Student: The target is the delta subunit of a bacterial 2-oxoglutarate oxidoreductase: MAFGKIKEITGVVTINKSWCKGCGFCVNYCPTDALAMSSEYNAKGYHPPFVKSPDDCRNCDFCQTICPEFAIYVTRKAEQEENENA

The starting binder is an antibody Fv: VH: DVQLVESGGGLVQPGGSLRLSCTVSGITVSDFRATWVRQAPGKGLEYIGYISRSGFILYADSVKGRFTISKDTSKNTVYLQMNSLRAEDTAVYYCARDDKYTIYPDLWGQGTLVTVSS VL: DIQMTQSPSTLSASVGDRVTITCQSSQNISNGNILSWYQQKPGKAPKLLIYWADSLQSGVPSRFSGSGSGTEFTLTISSLQPDDFATYYCAGRYPFTGVTFGQGTKLEIK

Predicted complex (target, then binder):
């Protein structure tokens, strides 16, 4: 069923917390609000983001495009019809 | 079912202010990203901006500094405060829900007309 | 500034015709494919038809299809029906800005 049953595309977000300077752009501009700022500090004294809702990531690349520190990127989650890796 | 209803449109003089409301039913206003889009008579669609679930707001450059988007969770309502209105702000104003799956506005209200004229 | 240019601006066609509307972005669309198509009838709010370039929204007839990537996108109606008389808009989504709409294509039935 091609059109009534569109498979959800999910991204896997990777964060290099040590590069992050806590600007919050990735959180603010995430179209699904899948990210949030953490309360923890990295070694530089900044609050890095974390993925609060991994299943909401649409693999749109907004966060990696917008990050001035190149501290966040998204890869396509392997699509498994059987949900082995979901 | 989920419904959005815009209100507060009307006639206003240039330089005036007007507050639009988008009353939401069937879903909590803090559970979706709300978007404002306008359409001048006989013209195309123009994006105004959004308020995210967490309260982050983006504005189009054409309205930045003059318009303010907000929400009131106790009234389940999204607002568009329009200040320093100009004739080119005359339009039908729509509120819409950004869908998490499509990441585009997929549910729209019927719109409210704002006329800026002396 | 990002510009979305549709062509043609007005299109006249007969019931049963195959019609094609194109949309060109001045910059690459996010992820190459985060582009949508809307239909709007007079006095009504826009209706989402296609999202992510080629995915059909629930409840939209299968005669509608989308294609393209990067900067050039196409909406196709395979066999035009009377209900398809409307204005069509493409919409691109970009990271720092919101949605940018094309100027619209008015589809008129001969």

Where do they meet?

Tutor: The site includes the target's helical Asn28, Tyr29, Phe62, Thr65 and Ile66, and its loop stretches Cys30 to Asp33 and Arg58 to Asp61. Binder residues carry HC or LC, for heavy or light chain, and are numbered sequentially along each. Unlabelled residues are the target's. All structures and binding effects here are model predictions, not experimental findings.

Student: What is the predicted consequence of swapping LC Ser30 to Thr and LC Phe96 to Ile?

Tutor: None. In CDR-L1, threonine rests against Phe62 as serine does. In CDR-L3, the smaller isoleucine keeps Ile66 but loses Tyr29, apparently at little cost. The starting design remains the best design so far.

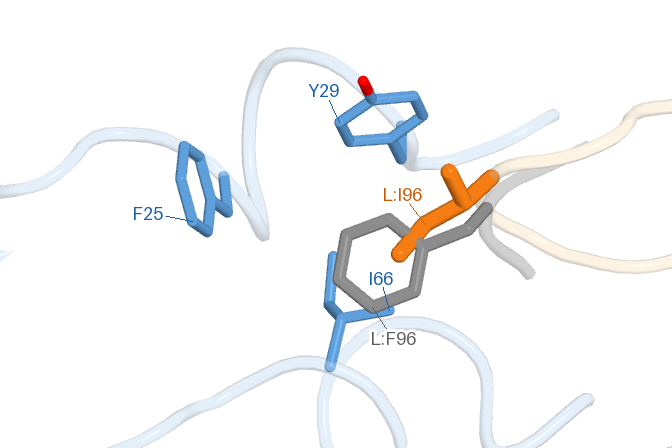
LC Phe96 to Ile near Tyr29 and Ile66, with the old side chain gray, the new one orange and target residues blue. Each close-up shows one of several predicted models, with close polar atoms joined by dashes; some don't hold up in repeat predictions, and the text doesn't count them.

Student: What's the expected effect on binding of HC Tyr50 to Ile with HC Leu58 to Val, both in CDR-H2?

Tutor: Negative. HC Tyr50 grazes Asn28 and Tyr29, while isoleucine makes no lasting contact. Valine brushes Tyr29 much as leucine does. Such faint contacts explain little.

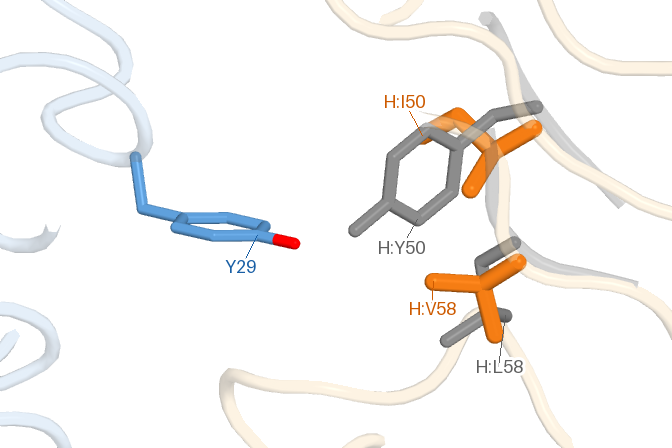
HC Leu58 to Val and HC Tyr50 to Ile near Tyr29, with the old binder overlaid on the new pose.

Student: True or false: HC Tyr50 to Trp with LC Pro95 to Ser is predicted to outperform the best design so far.

Tutor: False, it would underperform. Tryptophan only skims Asn28. In CDR-L3, proline lies against Phe62 and Thr65, whereas small, polar serine hardly reaches Phe62, so lost nonpolar contact may contribute. The salt bridge from HC Arg33 to Asp33 also goes.

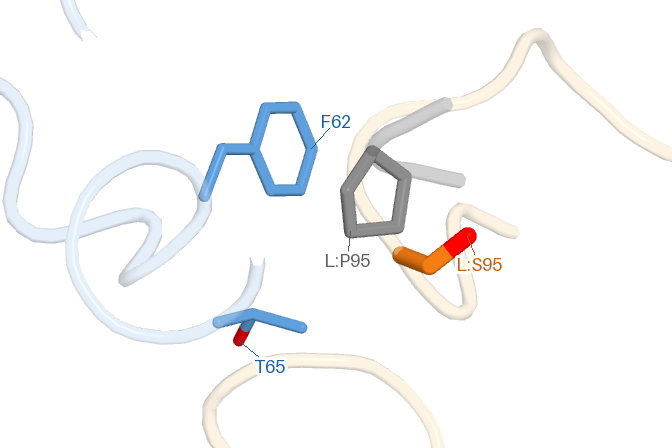
LC Pro95 to Ser beside Phe62 and Thr65.

Student: Does the variant with LC Arg93 to Leu and LC Pro95 to Ile hold the target more tightly?

Tutor: Seemingly yes, by the prediction. Arginine only grazes Pro31 and Phe62, but leucine settles against Phe62. Isoleucine keeps proline's partners and adds Tyr29. Together these CDR-L3 swaps probably cover the hydrophobic patch better, though the HC Arg33 salt bridge is again lost. Both carry forward.

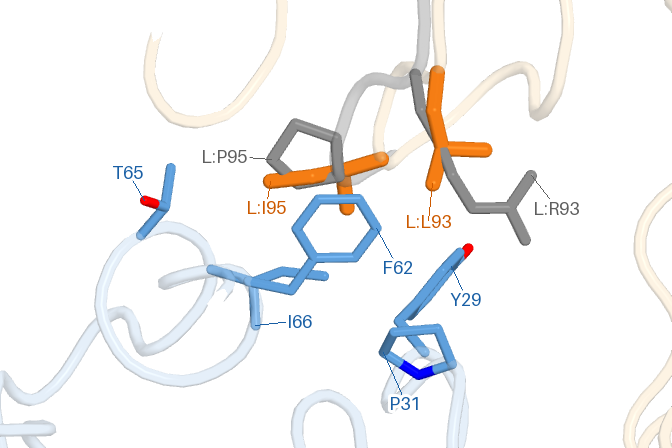
LC Pro95 to Ile and LC Arg93 to Leu among Tyr29, Pro31, Phe62, Thr65 and Ile66.

Student: Can HC Ile103 to Val with LC Ile95 to Gln be regarded as beneficial?

Tutor: No, it is predicted to be strongly detrimental. Valine, in CDR-H3, still meets Pro31. Glutamine keeps Phe62 and Thr65 but loses Tyr29, and its amide may suit this greasy surface poorly. LC Trp52 also leaves Cys60, although HC Arg53 gains a salt bridge to Asp33.

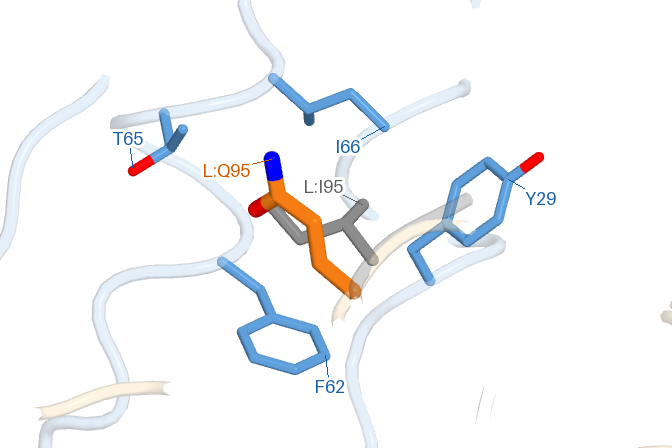
LC Ile95 to Gln near Tyr29, Phe62, Thr65 and Ile66.

Student: HC Phe56 to Leu with HC Ile103 to Gln: keep or toss?

Tutor: Toss; predicted binding worsens sharply. Beforehand, HC Phe56 in CDR-H2 lies against Asn28 and Tyr29, and HC Ile103 against Pro31. The variant has no reliable pose, so its contacts are unknown. Losing an aromatic ring or adding polarity beside Pro31 could each matter.

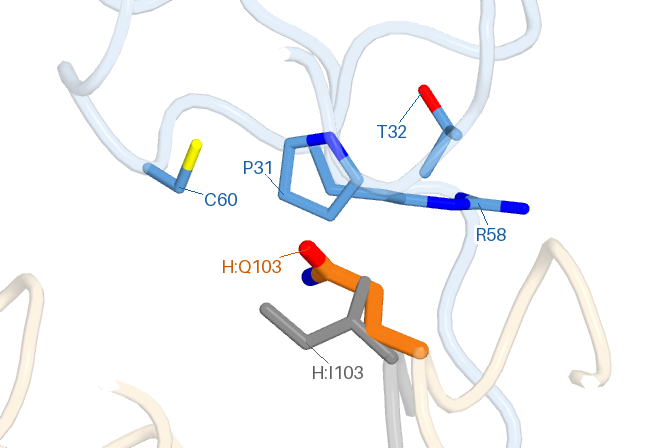
HC Ile103 to Gln near Pro31, Thr32, Arg58 and Cys60.

Student: A verdict on the modelled binding consequence of HC Tyr50 to Asn with LC Ile95 to Leu?

Tutor: Decline. Leucine keeps isoleucine's partners and adds Ile66, and contacts form elsewhere too. But asparagine loses tyrosine's light touch on the target, and HC Leu58 slips off Tyr29. Perhaps HC Tyr50 supports its neighbours, though neither swap is tested alone.

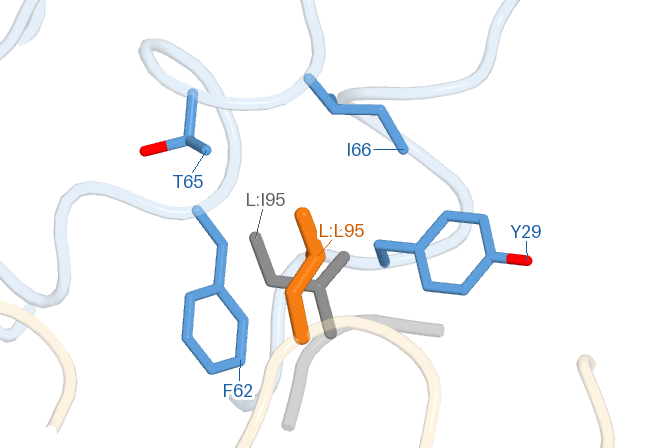
LC Ile95 to Leu among Tyr29, Phe62, Thr65 and Ile66.

Student: What's the computed effect of LC Ile34 to Glu with LC Ile95 to Tyr?

Tutor: Strongly negative, with no trustworthy pose to inspect. LC Ile34, in CDR-L1, normally sits against Cys60. Glutamate may bring an unwelcome charge there, and tyrosine may be too bulky for isoleucine's place by Tyr29, Phe62 and Thr65.

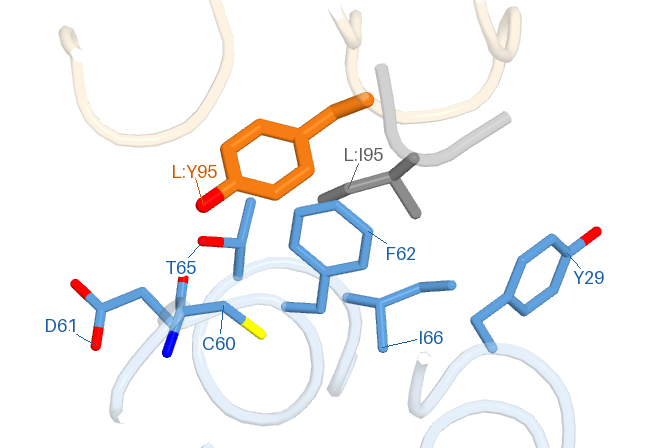
LC Ile95 to Tyr near Tyr29, Phe62, Thr65 and Ile66, with the variant overlaid on the earlier design's pose.

Student: True or false: HC Ser54 to Gly with HC Phe56 to Ala should beat the best design so far.

Tutor: False, it is predicted to fall far short. Glycine, like serine, just brushes Asp33. Alanine keeps Asn28 but loses Tyr29, as does LC Phe96, and LC Asn31 comes off Cys60. The missing ring at HC 56 plausibly leaves Tyr29 poorly covered.

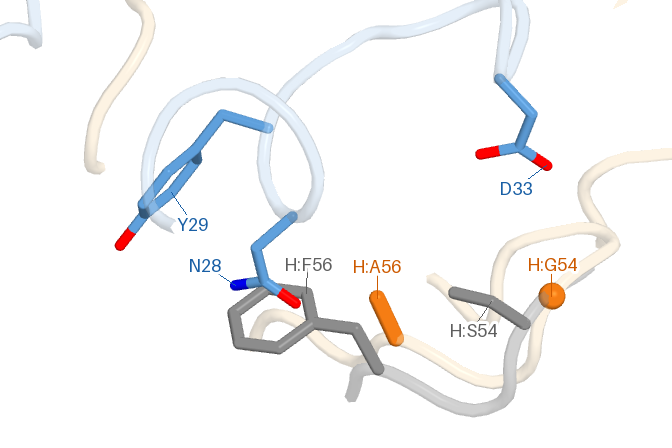
HC Phe56 to Ala and HC Ser54 to Gly near Asn28, Tyr29 and Asp33.

Student: Do HC Ser54 to Gly, HC Tyr101 to Phe and LC Asn31 to His tighten the hold?

Tutor: Seemingly not; the modelled grip stays similar. Glycine drifts from Asp33, and phenylalanine in CDR-H3 keeps Arg58 but loses Glu8. Histidine in CDR-L1 retains Cys60 and the hydrogen bond to Asn59's backbone, adding a bond to Asp61. Gains and losses may cancel. Since glycine is tolerated here, HC Phe56 to Ala looks the likelier cause of the previous drop.

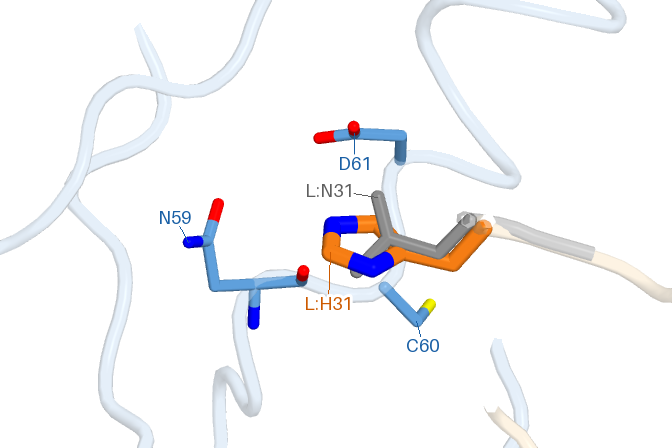
LC Asn31 to His beside Asn59, Cys60 and Asp61.

Student: Is HC Tyr50 to Leu with LC Phe96 to Met beneficial for engaging the target?

Tutor: No, the prediction is detrimental. Methionine preserves the contacts with Tyr29 and Ile66, but leucine holds no stable contact, and HC Leu58 again leaves Tyr29. Every variant replacing HC Tyr50 has fared worse, suggesting it matters, although another swap always accompanies it.

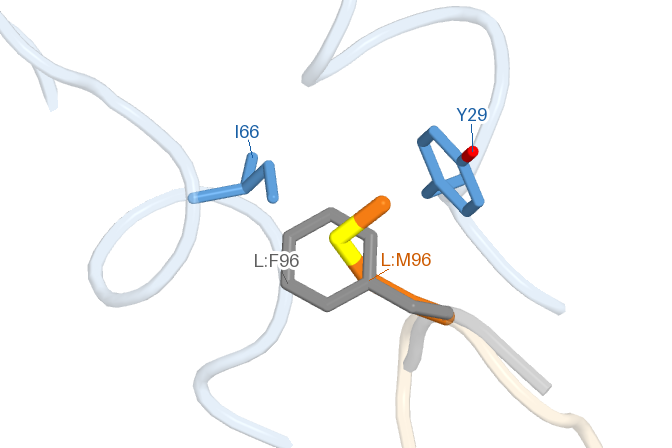
LC Phe96 to Met beside Tyr29 and Ile66.

Student: HC Arg33 to Trp, HC Arg53 to Asn and LC Asn31 to Thr: keep or toss?

Tutor: Toss; computed binding worsens. In CDR-H1, tryptophan lies against Cys30 and Pro31 but lacks arginine's hydrogen bond to Cys30's backbone. In CDR-H2, asparagine bonds to Asp33 but gives up arginine's links to Thr32 and Asp56. Threonine keeps the Asn59 bond and trades Cys60 for Asp61. Several other contacts shift, so the cause is unclear.

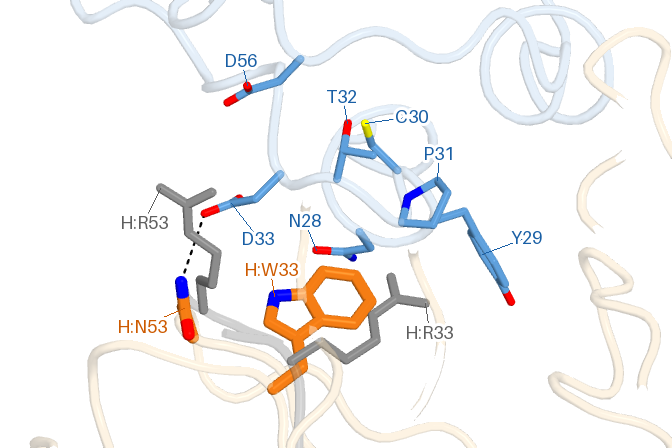
HC Arg33 to Trp and HC Arg53 to Asn near Cys30, Pro31, Thr32, Asp33 and Asp56.

Student: What is predicted for LC Asn31 to Lys, LC Ser55 to Asn and LC Thr97 to Glu?

Tutor: Improvement. Lysine leaves Cys60, still bonds to Asn59 and forms a salt bridge with Asp61, so complementary charge may help. In CDR-L2, asparagine bonds to Lys5, where serine has no regular partner. LC 97, in CDR-L3, stays off the target. All three carry forward, with the credit undivided.

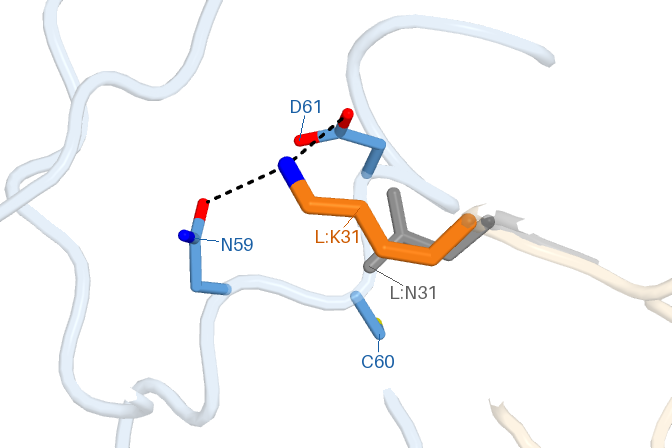
LC Asn31 to Lys beside Asn59, Cys60 and Asp61.

Student: What's the expected effect of HC Ser52 to Asn with HC Arg53 to Pro, in CDR-H2?

Tutor: Positive. Serine only skims Asp33, whereas asparagine hydrogen-bonds to Asn28's backbone. Proline rests on Asp33 as arginine does, and may stiffen the loop. HC Lys100 gains Thr32 and LC Trp52 gains Ile9, while LC Asn55 loses its Lys5 bond. Both swaps carry forward.

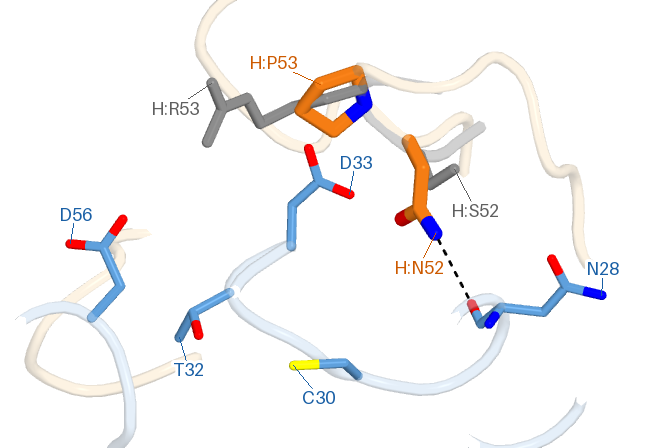
HC Arg53 to Pro and HC Ser52 to Asn near Asn28, Cys30, Thr32, Asp33 and Asp56.

Student: True or false: HC Ser54 to Asn with LC Gly32 to Asn would outperform the best design so far.

Tutor: False, the two are predicted to roughly tie. HC 54 goes from brushing Asp33 to bonding with Asn28, and LC 32, previously without a partner in CDR-L1, bonds to Asn59's backbone. However, LC Ser30 leaves Phe62 and LC Lys31 no longer nestles against Asn59, perhaps offsetting those gains. Neither swap is kept.

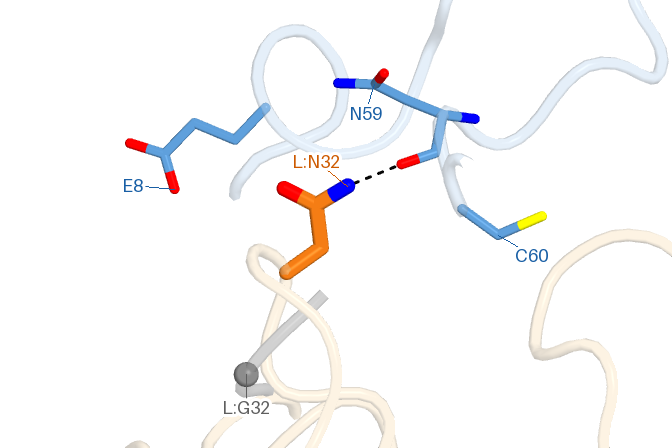
LC Gly32 to Asn near Glu8, Asn59 and Cys60, with the old binder overlaid on the new pose.

Student: Which design is best overall?

Tutor: The one carrying HC Asn52 and Pro53 with LC Lys31, Asn55, Leu93, Ile95 and Glu97. It is predicted to bind far better than the start, with a confidently modelled interface: VH: DVQLVESGGGLVQPGGSLRLSCTVSGITVSDFRATWVRQAPGKGLEYIGYINPSGFILYADSVKGRFTISKDTSKNTVYLQMNSLRAEDTAVYYCARDDKYTIYPDLWGQGTLVTVSS VL: DIQMTQSPSTLSASVGDRVTITCQSSQNISKGNILSWYQQKPGKAPKLLIYWADNLQSGVPSRFSGSGSGTEFTLTISSLQPDDFATYYCAGLYIFEGVTFGQGTKLEIK

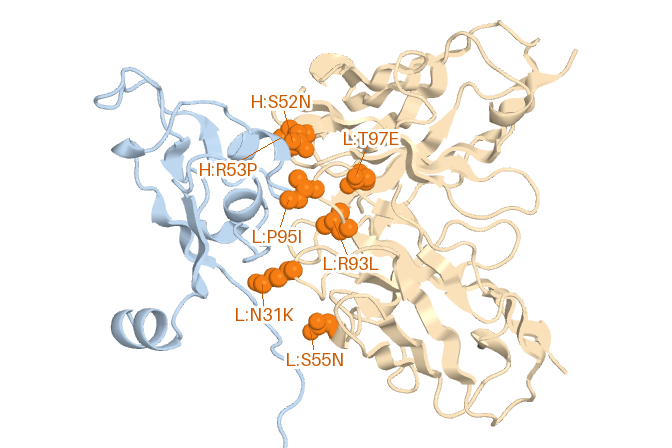
The final complex, with the target pale blue, the binder pale orange and side chains that differ from the start as orange spheres.

Student: What does this target want from a binder?

Tutor: The predictions favor nonpolar cover over Tyr29, Phe62, Thr65 and Ile66, supplied by LC Leu93, Ile95 and Phe96 and by HC Leu58 and aromatic HC Phe56, with HC Tyr50 retained nearby. HC Ile103 covers Pro31, while LC Ile34 and Trp52 cover Cys60. Around these, they favor hydrogen-bond donors, with HC Arg33 and Asn52 reaching the backbone of Cys30 and Asn28, and lysines at HC 100 and LC 31 facing Asp56 and Asp61.

They disfavor variants that replace HC Tyr50, shrink HC Phe56, put polar or bulky residues at LC 95, or bring polarity to HC 103 or LC 34. Because swaps come in groups, these single-position lessons remain inferences.